# Reshaping a minibinder against a RhuM family protein

The target, a virulence RhuM family protein: MTKEIISKNNKFLLYKSPDGEVKLDVYIYNENIWLTKKRIAELFGVEIPTINEHLKNIYDSAELNKNQTIRKFLIVQKEGTRDVKRNVDFYNLDAIISVGYRVNSSKATQFRIWGTKVLKEYIIEI

The starting binder, 64 residues in three helices: DEERIALIAIAAVLAADAARRKGNKEEYFRAGRRYIRRAIRIVLNGGSEEEFREVFRELLERLE

The two are predicted to dock like this:
């Protein structure tokens, strides 16, 4: 399946995690990073209902503004022999951090340890 | 380029985790926004790998 970019700044990514293969689709748009709920849940190692609960609390309390942190992007998904276009909600960096502030799981801790190691190895390689 | 964007996503998650662990959400929102946006600009503008590494070096020191 070919991943399509809705704008020239949108990109899909793949990465490996300690718990197996997790495919991370990341859009770069308007100098921001945008993820779906599914990708946020995968990154933090929690289930989507947990993400929904955190998002509801964030926006109900007016910690963040929906208009500034949520945007619909059109993605193309292959169903059989044809492509189907769907509008999907994506959440920007502020939303990602605010959700992460609320996440408390052992998988999130394992991801932090792994991710820190990845970044440190990248920084040292000169 | 996919490697750099994956590193940006990892950094965003680490910033969020630091905010949770240290209880200083405002500081880590600011740090995440500043460093992640710099990293994004480097990717979009074709900046050097050294510039990109320096952003994450600074970020990790801040998340410590």
């Amino acid at each position: 399946m070919t991943k399509e970019i809705i704008s020239k700044n949108n990109k899909f990514l793949l990465y490996k995690s300690p718990d197996g293969e997790v495919k991370l689709d990341v859009y770069i748009y308007n100098e921001n990073i945008w993820l779906t709920k599914k990708r946020i849940a995968e990154l933090f190692g929690v289930e989507i209902p947990t993400i929904n609960e955190h998002l509801k609390n964030i926006y109900d309390s007016a910690e963040l503004n929906k208009n500034q942190t949520i945007r619909k992007f059109l993605i193309v998904q292959k169903e059989g022999t044809r492509d189907v276009k769907r509008n999907v909600d994506f959440y920007n960096l502020d939303a990602i951090i605010s959700v992460g502030y609320r996440v408390n799981s052992s998988k999130a801790t394992q991801f932090r340890i792994w991710g820190t190691k990845v970044l440190k190895e990248y920084i040292i390689e000169i | 380029d996919e490697e750099r964007i994956a590193l940006i996503a990892i950094a965003a998650v680490l910033a969020a985790d630091a905010a949770r662990r240290k209880g200083n959400k405002e500081e880590y929102f600011r740090a995440g926004r500043r460093y992640i946006r710099r990293a994004i600009r480097i990717v979009l503008n074709g900046g050097s790998e050294e510039e990109f590494r320096e952003v994450f070096r600074e970020l990790l020191e801040r998340l410590e």

The site was largely helical and hydrophobic, with charged residues scattered around it. Binder helix 1 ran from the target's strands past its Phe44 and Phe111 to Tyr101. Helix 2 lay against target Ile28, Asp94 and Ile97, while helix 3 met target Leu119, Tyr122 and Ile123.

All structures and binding outcomes here were computed, not measured. A script chose the mutations, always in the binder, and built each candidate on the running best.

## The aromatic patch around target Phe111

Candidate 1 combined Ile10→Tyr, Ala16→Gly, Arg20→Lys and Phe29→Arg. On the target, Ile10 had touched Phe111, Trp114, Gly115 and Leu119; Ala16 had met Phe44, Ile97 and Gly100; Arg20 had reached Tyr101 and Val103; and Phe29 had covered Ile97 and Ser98. Relative to the starting design, the set was predicted to favor complex formation, and it became the running best.

Tyr10 lay against target Phe111, Trp114 and Val118, while Gly16 and Lys20 gave up contacts. Arg29 formed salt bridges with target Glu63 and Asp94 and a hydrogen bond to Ser98. A positive charge plausibly suited that acidic spot, though no single mutation could be given the credit.

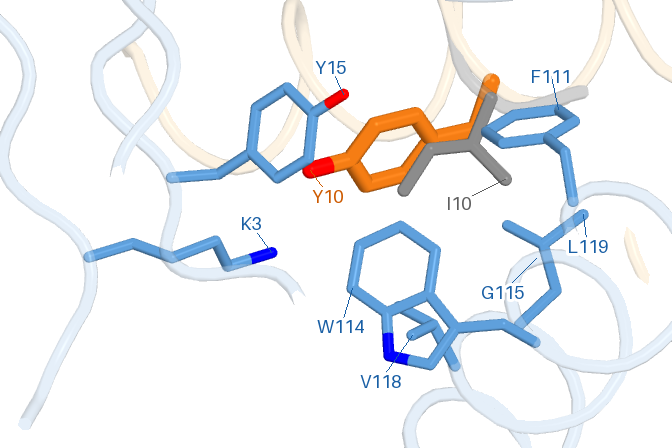
Ile10→Tyr near target Phe111, Trp114 and Val118, with the old side chain gray, the new one orange and target residues blue. Only one of the repeated predictions is pictured each time, with dashes for its possible hydrogen bonds; the description keeps to bonds found in a majority of the models.

Candidate 2 brought Ile5→Leu, Tyr10→Phe, Val13→Ile and Ile40→Val. Tyr10 and Val13 had shared target Phe111, with Val13 also meeting Leu43 and Phe44, while Ile5 and Ile40 had both touched target Ile28. With these installed, the design was expected to prove a far inferior binder. It had no reliable placement on the target, so the cause stayed open. Even conservative swaps alter shape, which may matter where packing is close.

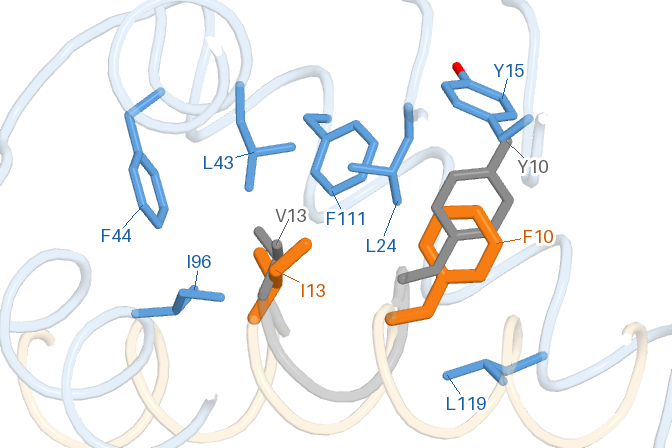
Tyr10→Phe and Val13→Ile near target Leu43, Phe44 and Phe111.

Candidate 3 made only Val13→Tyr, replacing the small side chain tucked against target Leu43, Phe44 and Phe111. The mutation was computed to be strongly unfavorable for binding. The tyrosine hydrogen-bonded to the backbone of target Ala108 and Arg112 but left Leu43, and binder Leu14 lost target Gly115. The ring was probably too bulky for the valine's niche, and new hydrogen bonds did not make up for it.

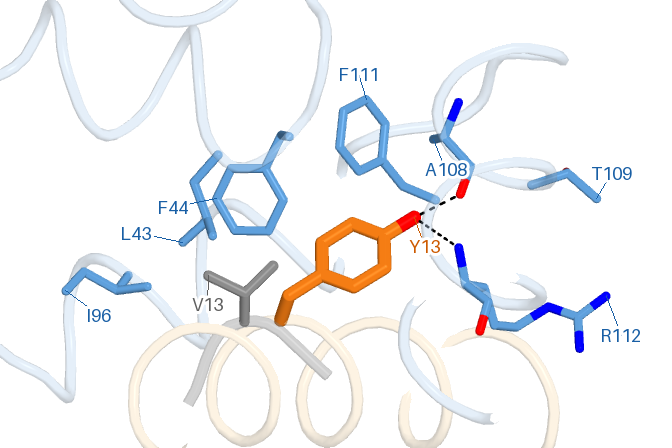
Val13→Tyr among target Phe44, Ala108, Phe111 and Arg112.

## Target Leu119 and the long contact with helix 1

Candidate 4 carried Ala6→Arg, Arg37→Gly, Phe56→Tyr and Leu60→Ala. Ala6 had grazed target Ile5, Arg37 had touched target Glu31, and Phe56 and Leu60 had both rested on target Leu119 and Ile123. For predicted binding, the combination was highly detrimental. No trustworthy complex emerged. Shortening Leu60 may have removed useful packing, and glycine may have loosened helix 2, but neither was tested alone.

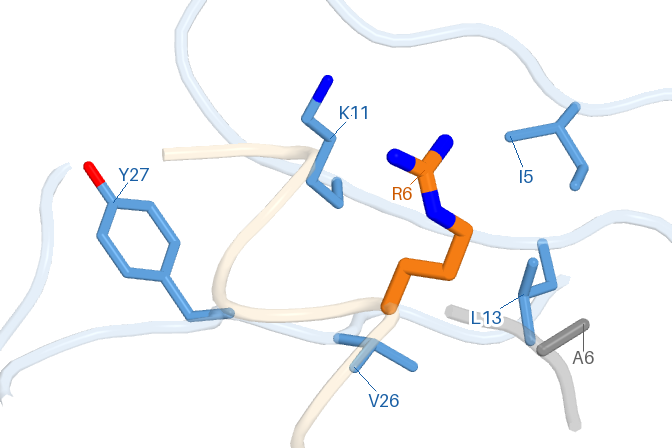
Ala6→Arg laid onto the earlier design's pose, near target Ile5, Leu13 and Val26.

Candidate 5, Leu7→Ala, trimmed a side chain that had touched target Leu119 and Tyr122. In a word, the prediction was worse. Ala7 kept Tyr122 but no longer reached Leu119, and binder Arg53 lost its hold on target Tyr122. Although contacts appeared elsewhere, leucine's length seemed useful for spanning this hydrophobic surface.

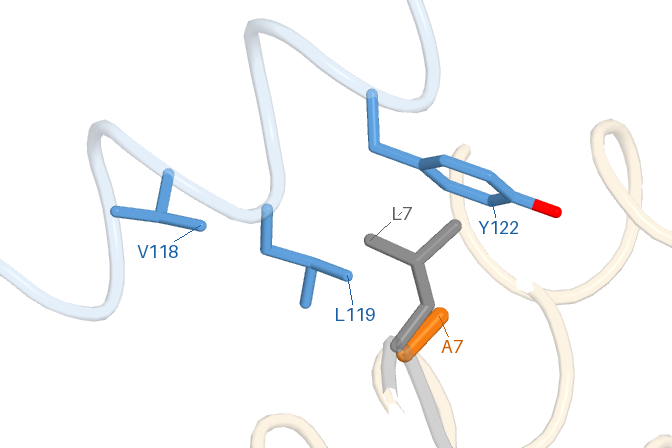
Leu7→Ala beside target Val118, Leu119 and Tyr122.

Candidate 6 paired Val13→Leu, at the target's Leu43, Phe44 and Phe111 cluster, with Arg37→Ile, beside target Glu31. The prediction flagged the pair as probably much looser than the running best, and left the docking uncertain. Isoleucine, tyrosine and leucine at binder position 13 had now all accompanied large setbacks. That suggested a size limit, although only tyrosine had been tried on its own.

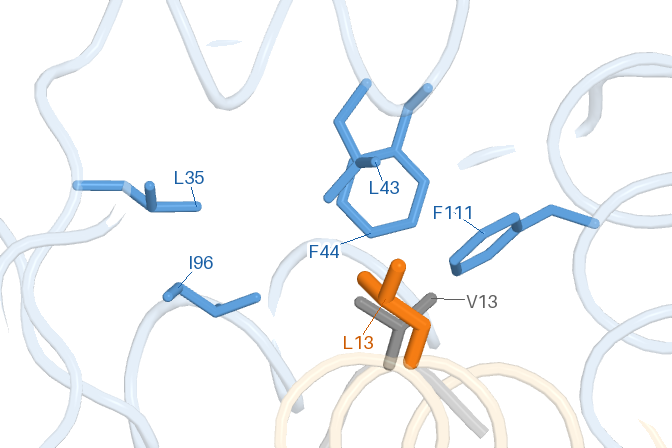
Val13→Leu near target Leu43, Phe44, Ile96 and Phe111.

## The target's Glu31 loop and Ile123 flank

Candidate 7 introduced Ile8→Trp and Arg41→Lys. Ile8 had leaned on target Ile33, and Arg41 had formed a salt bridge with target Glu31. Relative to the running best, the pair seemed to strongly disfavor the modelled complex, and no dependable arrangement was found. Since lysine kept the charge, the bulky tryptophan was the likelier culprit, though an unproven one.

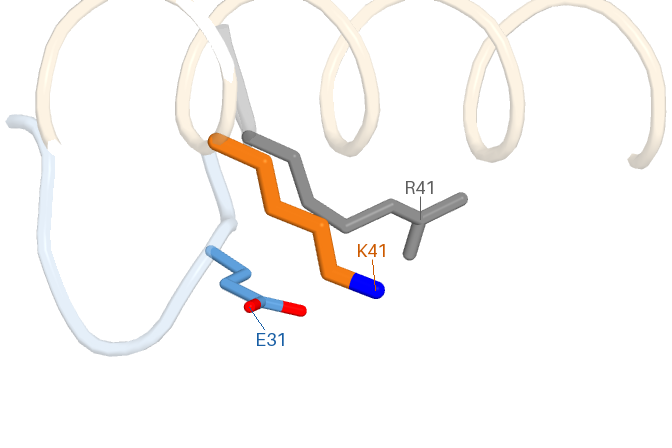
Arg41→Lys beside target Glu31.

Candidate 8 joined Ala6→Glu with Phe56→Leu. Ala6 had only brushed target Ile5, whereas Phe56 had sat on target Leu119 and Ile123. With both installed, the design was expected to be a superior binder, and both were carried forward.

Leu56 touched target Tyr122 and Ile123, while Glu6 merely skimmed target Leu14, Tyr15 and Lys16. Elsewhere, binder Glu3, Ile5 and Ala19 picked up target Tyr122, Leu13 and Tyr101, respectively. Such scattered gains suggested that the whole binder had settled a little differently, through either mutation or both.

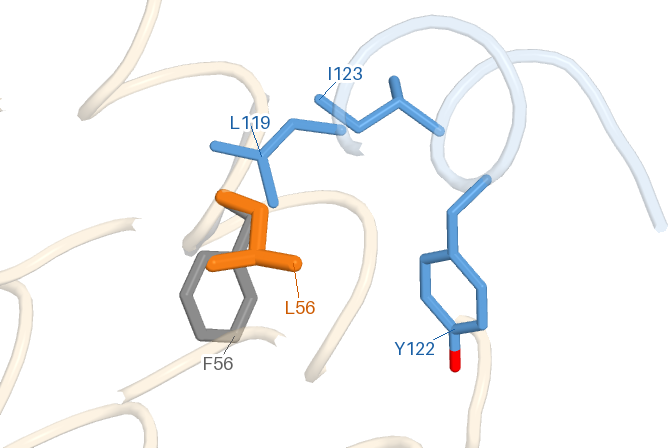
Phe56→Leu beside target Leu119, Tyr122 and Ile123.

Candidate 9 combined Asn24→Lys, Tyr28→Phe, Ile40→Arg and the reversion Leu56→Phe. Asn24 and Tyr28 had lightly touched target Tyr101 and Ile97, respectively. Ile40 had nestled against target Ile28, Glu31 and Asn32, and Leu56 against target Tyr122 and Ile123. The set was predicted to be very unfavorable for binding, with no clear bound geometry. Earlier designs had docked with Phe56, so the reversion alone seemed an insufficient cause. A charge at position 40 may have spoiled the packing on target Ile28.

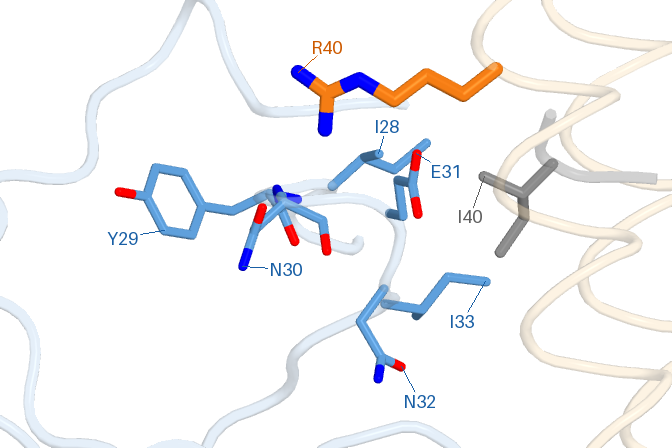
Ile40→Arg near target Ile28, Glu31, Asn32 and Ile33.

Candidate 10 was Leu60→Lys alone, at a residue that had contacted target Thr116, Leu119, Lys120 and Ile123. For binding to the target, it was computed to be severely detrimental. The binder could no longer be placed with confidence. Lysine would have brought a charge onto a hydrophobic patch, next to the target's own positive Lys120, a plausible double penalty.

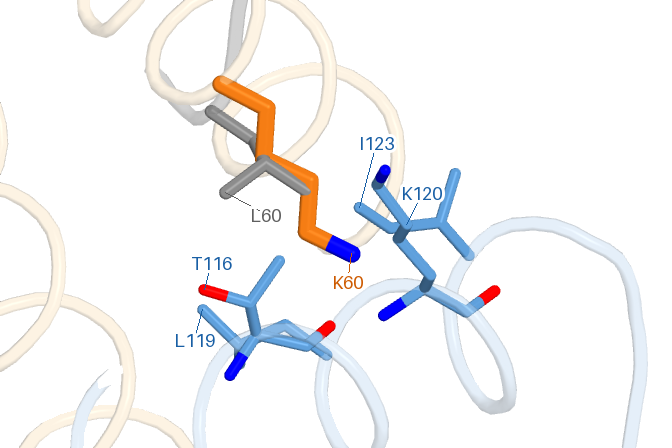
Leu60→Lys laid onto the earlier design's pose, near target Thr116, Leu119, Lys120 and Ile123.

## Polar contacts and the target's Tyr101 and Tyr122

Candidate 11 carried Gly23→Met, Arg29→His, Arg41→Lys and Glu64→Asp. Gly23 had grazed target Tyr101, while Arg29, Arg41 and Glu64 had formed salt bridges with target Glu63, Glu31 and Lys120, respectively. In short, predicted binding was far worse. No convincing complex was available to inspect, but histidine, shorter and mostly uncharged, seemed a poor substitute for Arg29. The other mutations could also have contributed.

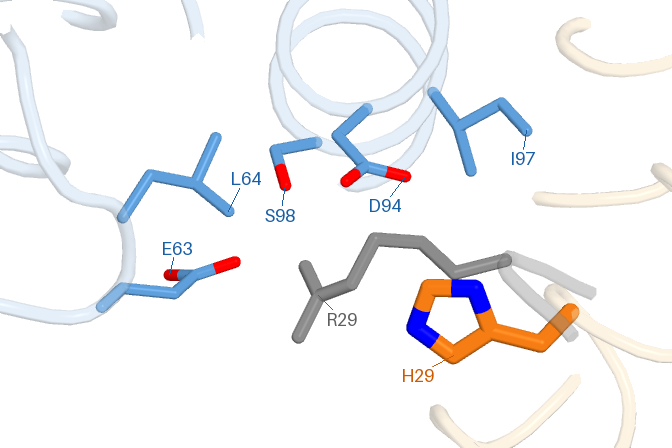
Arg29→His laid onto the earlier design's pose, near target Glu63, Asp94 and Ser98.

Candidate 12 paired Glu3→Pro with Arg53→Thr. Both old residues had touched target Tyr122, and Arg53 had also hydrogen-bonded to its backbone and rested on target Ile123. The calculation flagged this pair as probably far looser than the running best, and its position on the target was unresolved. Threonine likely lacked arginine's reach, while proline could have altered the start of helix 1.

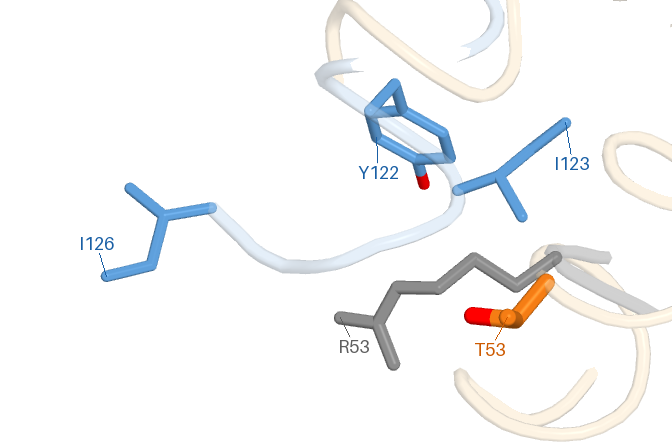
Arg53→Thr laid onto the earlier design's pose, near target Tyr122, Ile123 and Ile126.

Candidate 13 made Tyr10→Asn and Phe52→Ile. Tyr10 had been lying among target Tyr15, Phe111, Trp114 and Val118, and Phe52 against target Tyr122. Relative to the running best, the pair was predicted to sharply disfavor complex formation. No credible docking remained. Each mutation removed a ring from aromatic surroundings, so lost packing at either site was a reasonable explanation.

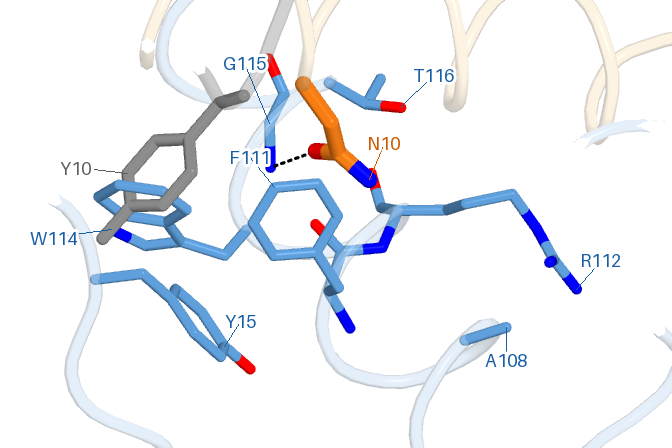
Tyr10→Asn near target Tyr15, Phe111 and Trp114.

Candidate 14 was Lys25→Val. The lysine had touched target Tyr101 and formed a salt bridge with target Glu63, while sitting near target Arg102. With valine installed, the design was modelled as a superior binder and became the running best.

Val25 fitted against target Ile97, Ser98 and Tyr101. Binder Gly16 gained a backbone-to-backbone hydrogen bond with that tyrosine, and binder Arg29 reached target Leu64. Closer packing and relief from repulsion by Arg102 apparently outweighed the lost salt bridge.

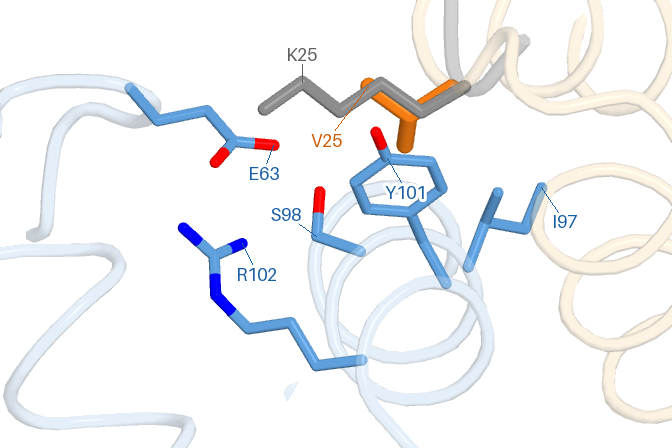
Lys25→Val among target Glu63, Ile97, Tyr101 and Arg102.

## Helix 3 and the target's C-terminal stretch

Candidate 15, Glu54→Arg, reversed the charge of a helix 3 residue that had made no lasting contact with the target. The mutation was roughly neutral for predicted binding and was not kept. The arginine found no steady partner either, which probably explained the indifference.

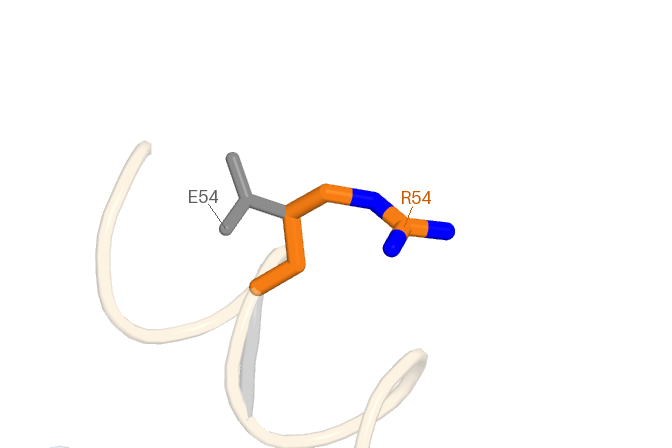
Glu54→Arg, with no target residue close enough to be drawn.

Candidate 16 changed its neighbor with Arg53→His. The arginine had lain along target Tyr122 and Ile123, hydrogen-bonding to the backbone of Tyr122 and Glu125. For binding, the swap was predicted to be highly detrimental, and no well-defined complex resulted. Like threonine before it, histidine was probably too short to reproduce those backbone bonds, and this time no second mutation clouded the result.

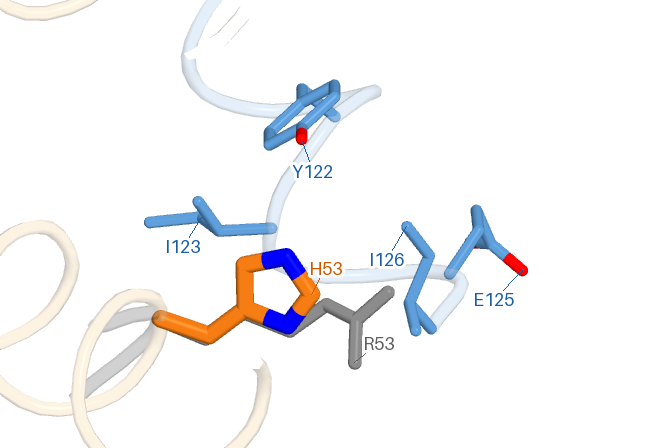
Arg53→His near target Tyr122, Ile123 and Glu125.

Candidate 17, Leu14→Phe, enlarged a helix 1 residue that had contacted target Phe111, Arg112 and Leu119. Summed up briefly, the computed outcome was much worse. Phe14 lost those partners and touched target Thr116 instead, while binder Val13 lost target Phe111. The rigid ring likely could not fit where leucine had, despite being hydrophobic too.

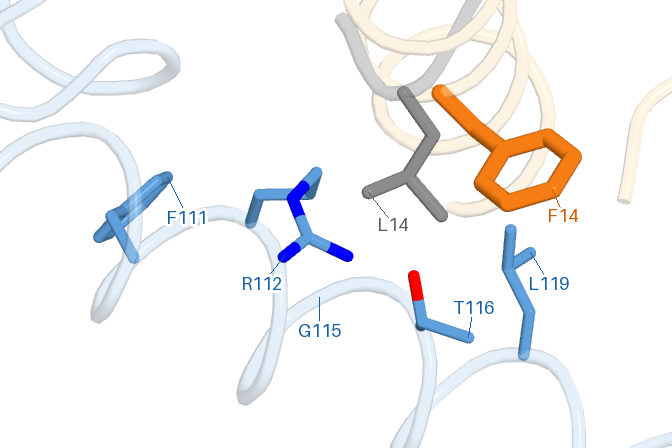
Leu14→Phe among target Phe111, Arg112, Thr116 and Leu119.

## The whole interface

The best design overall was candidate 14: DEERIELIAYAAVLAGDAAKRKGNVEEYRRAGRRYIRRAIRIVLNGGSEEEFREVLRELLERLE

It carried Ala6→Glu, Ile10→Tyr, Ala16→Gly, Arg20→Lys, Lys25→Val, Phe29→Arg and Phe56→Leu. Its interface was modelled with confidence, and its predicted binding was far better than the starting design's.

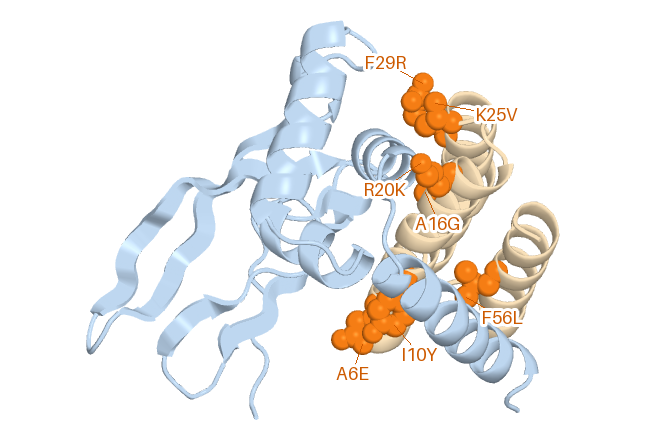
The final complex, with the target pale blue, the binder pale orange and side chains that differ from the start as orange spheres.

The predictions favored hydrophobic side chains of closely matched size. Single mutations supported binder Leu7, Leu14 and Leu60 around target Leu119, a compact Val13 against target Phe44 and Phe111, and Val25 beside target Tyr101. They also favored a long hydrogen-bond donor, binder Arg53, reaching the target's backbone at Tyr122 and Glu125.

Support was less direct for residues introduced in groups: aromatic Tyr10 by target Trp114, tiny Gly16 by target Tyr101, positive Arg29 facing target Glu63 and Asp94, and Leu56 on target Ile123. On the binder, the predictions argued against extra bulk at positions 13 and 14, shorter side chains at 7 and 53, and lysine at 25 or 60, where the target already had a positive charge nearby.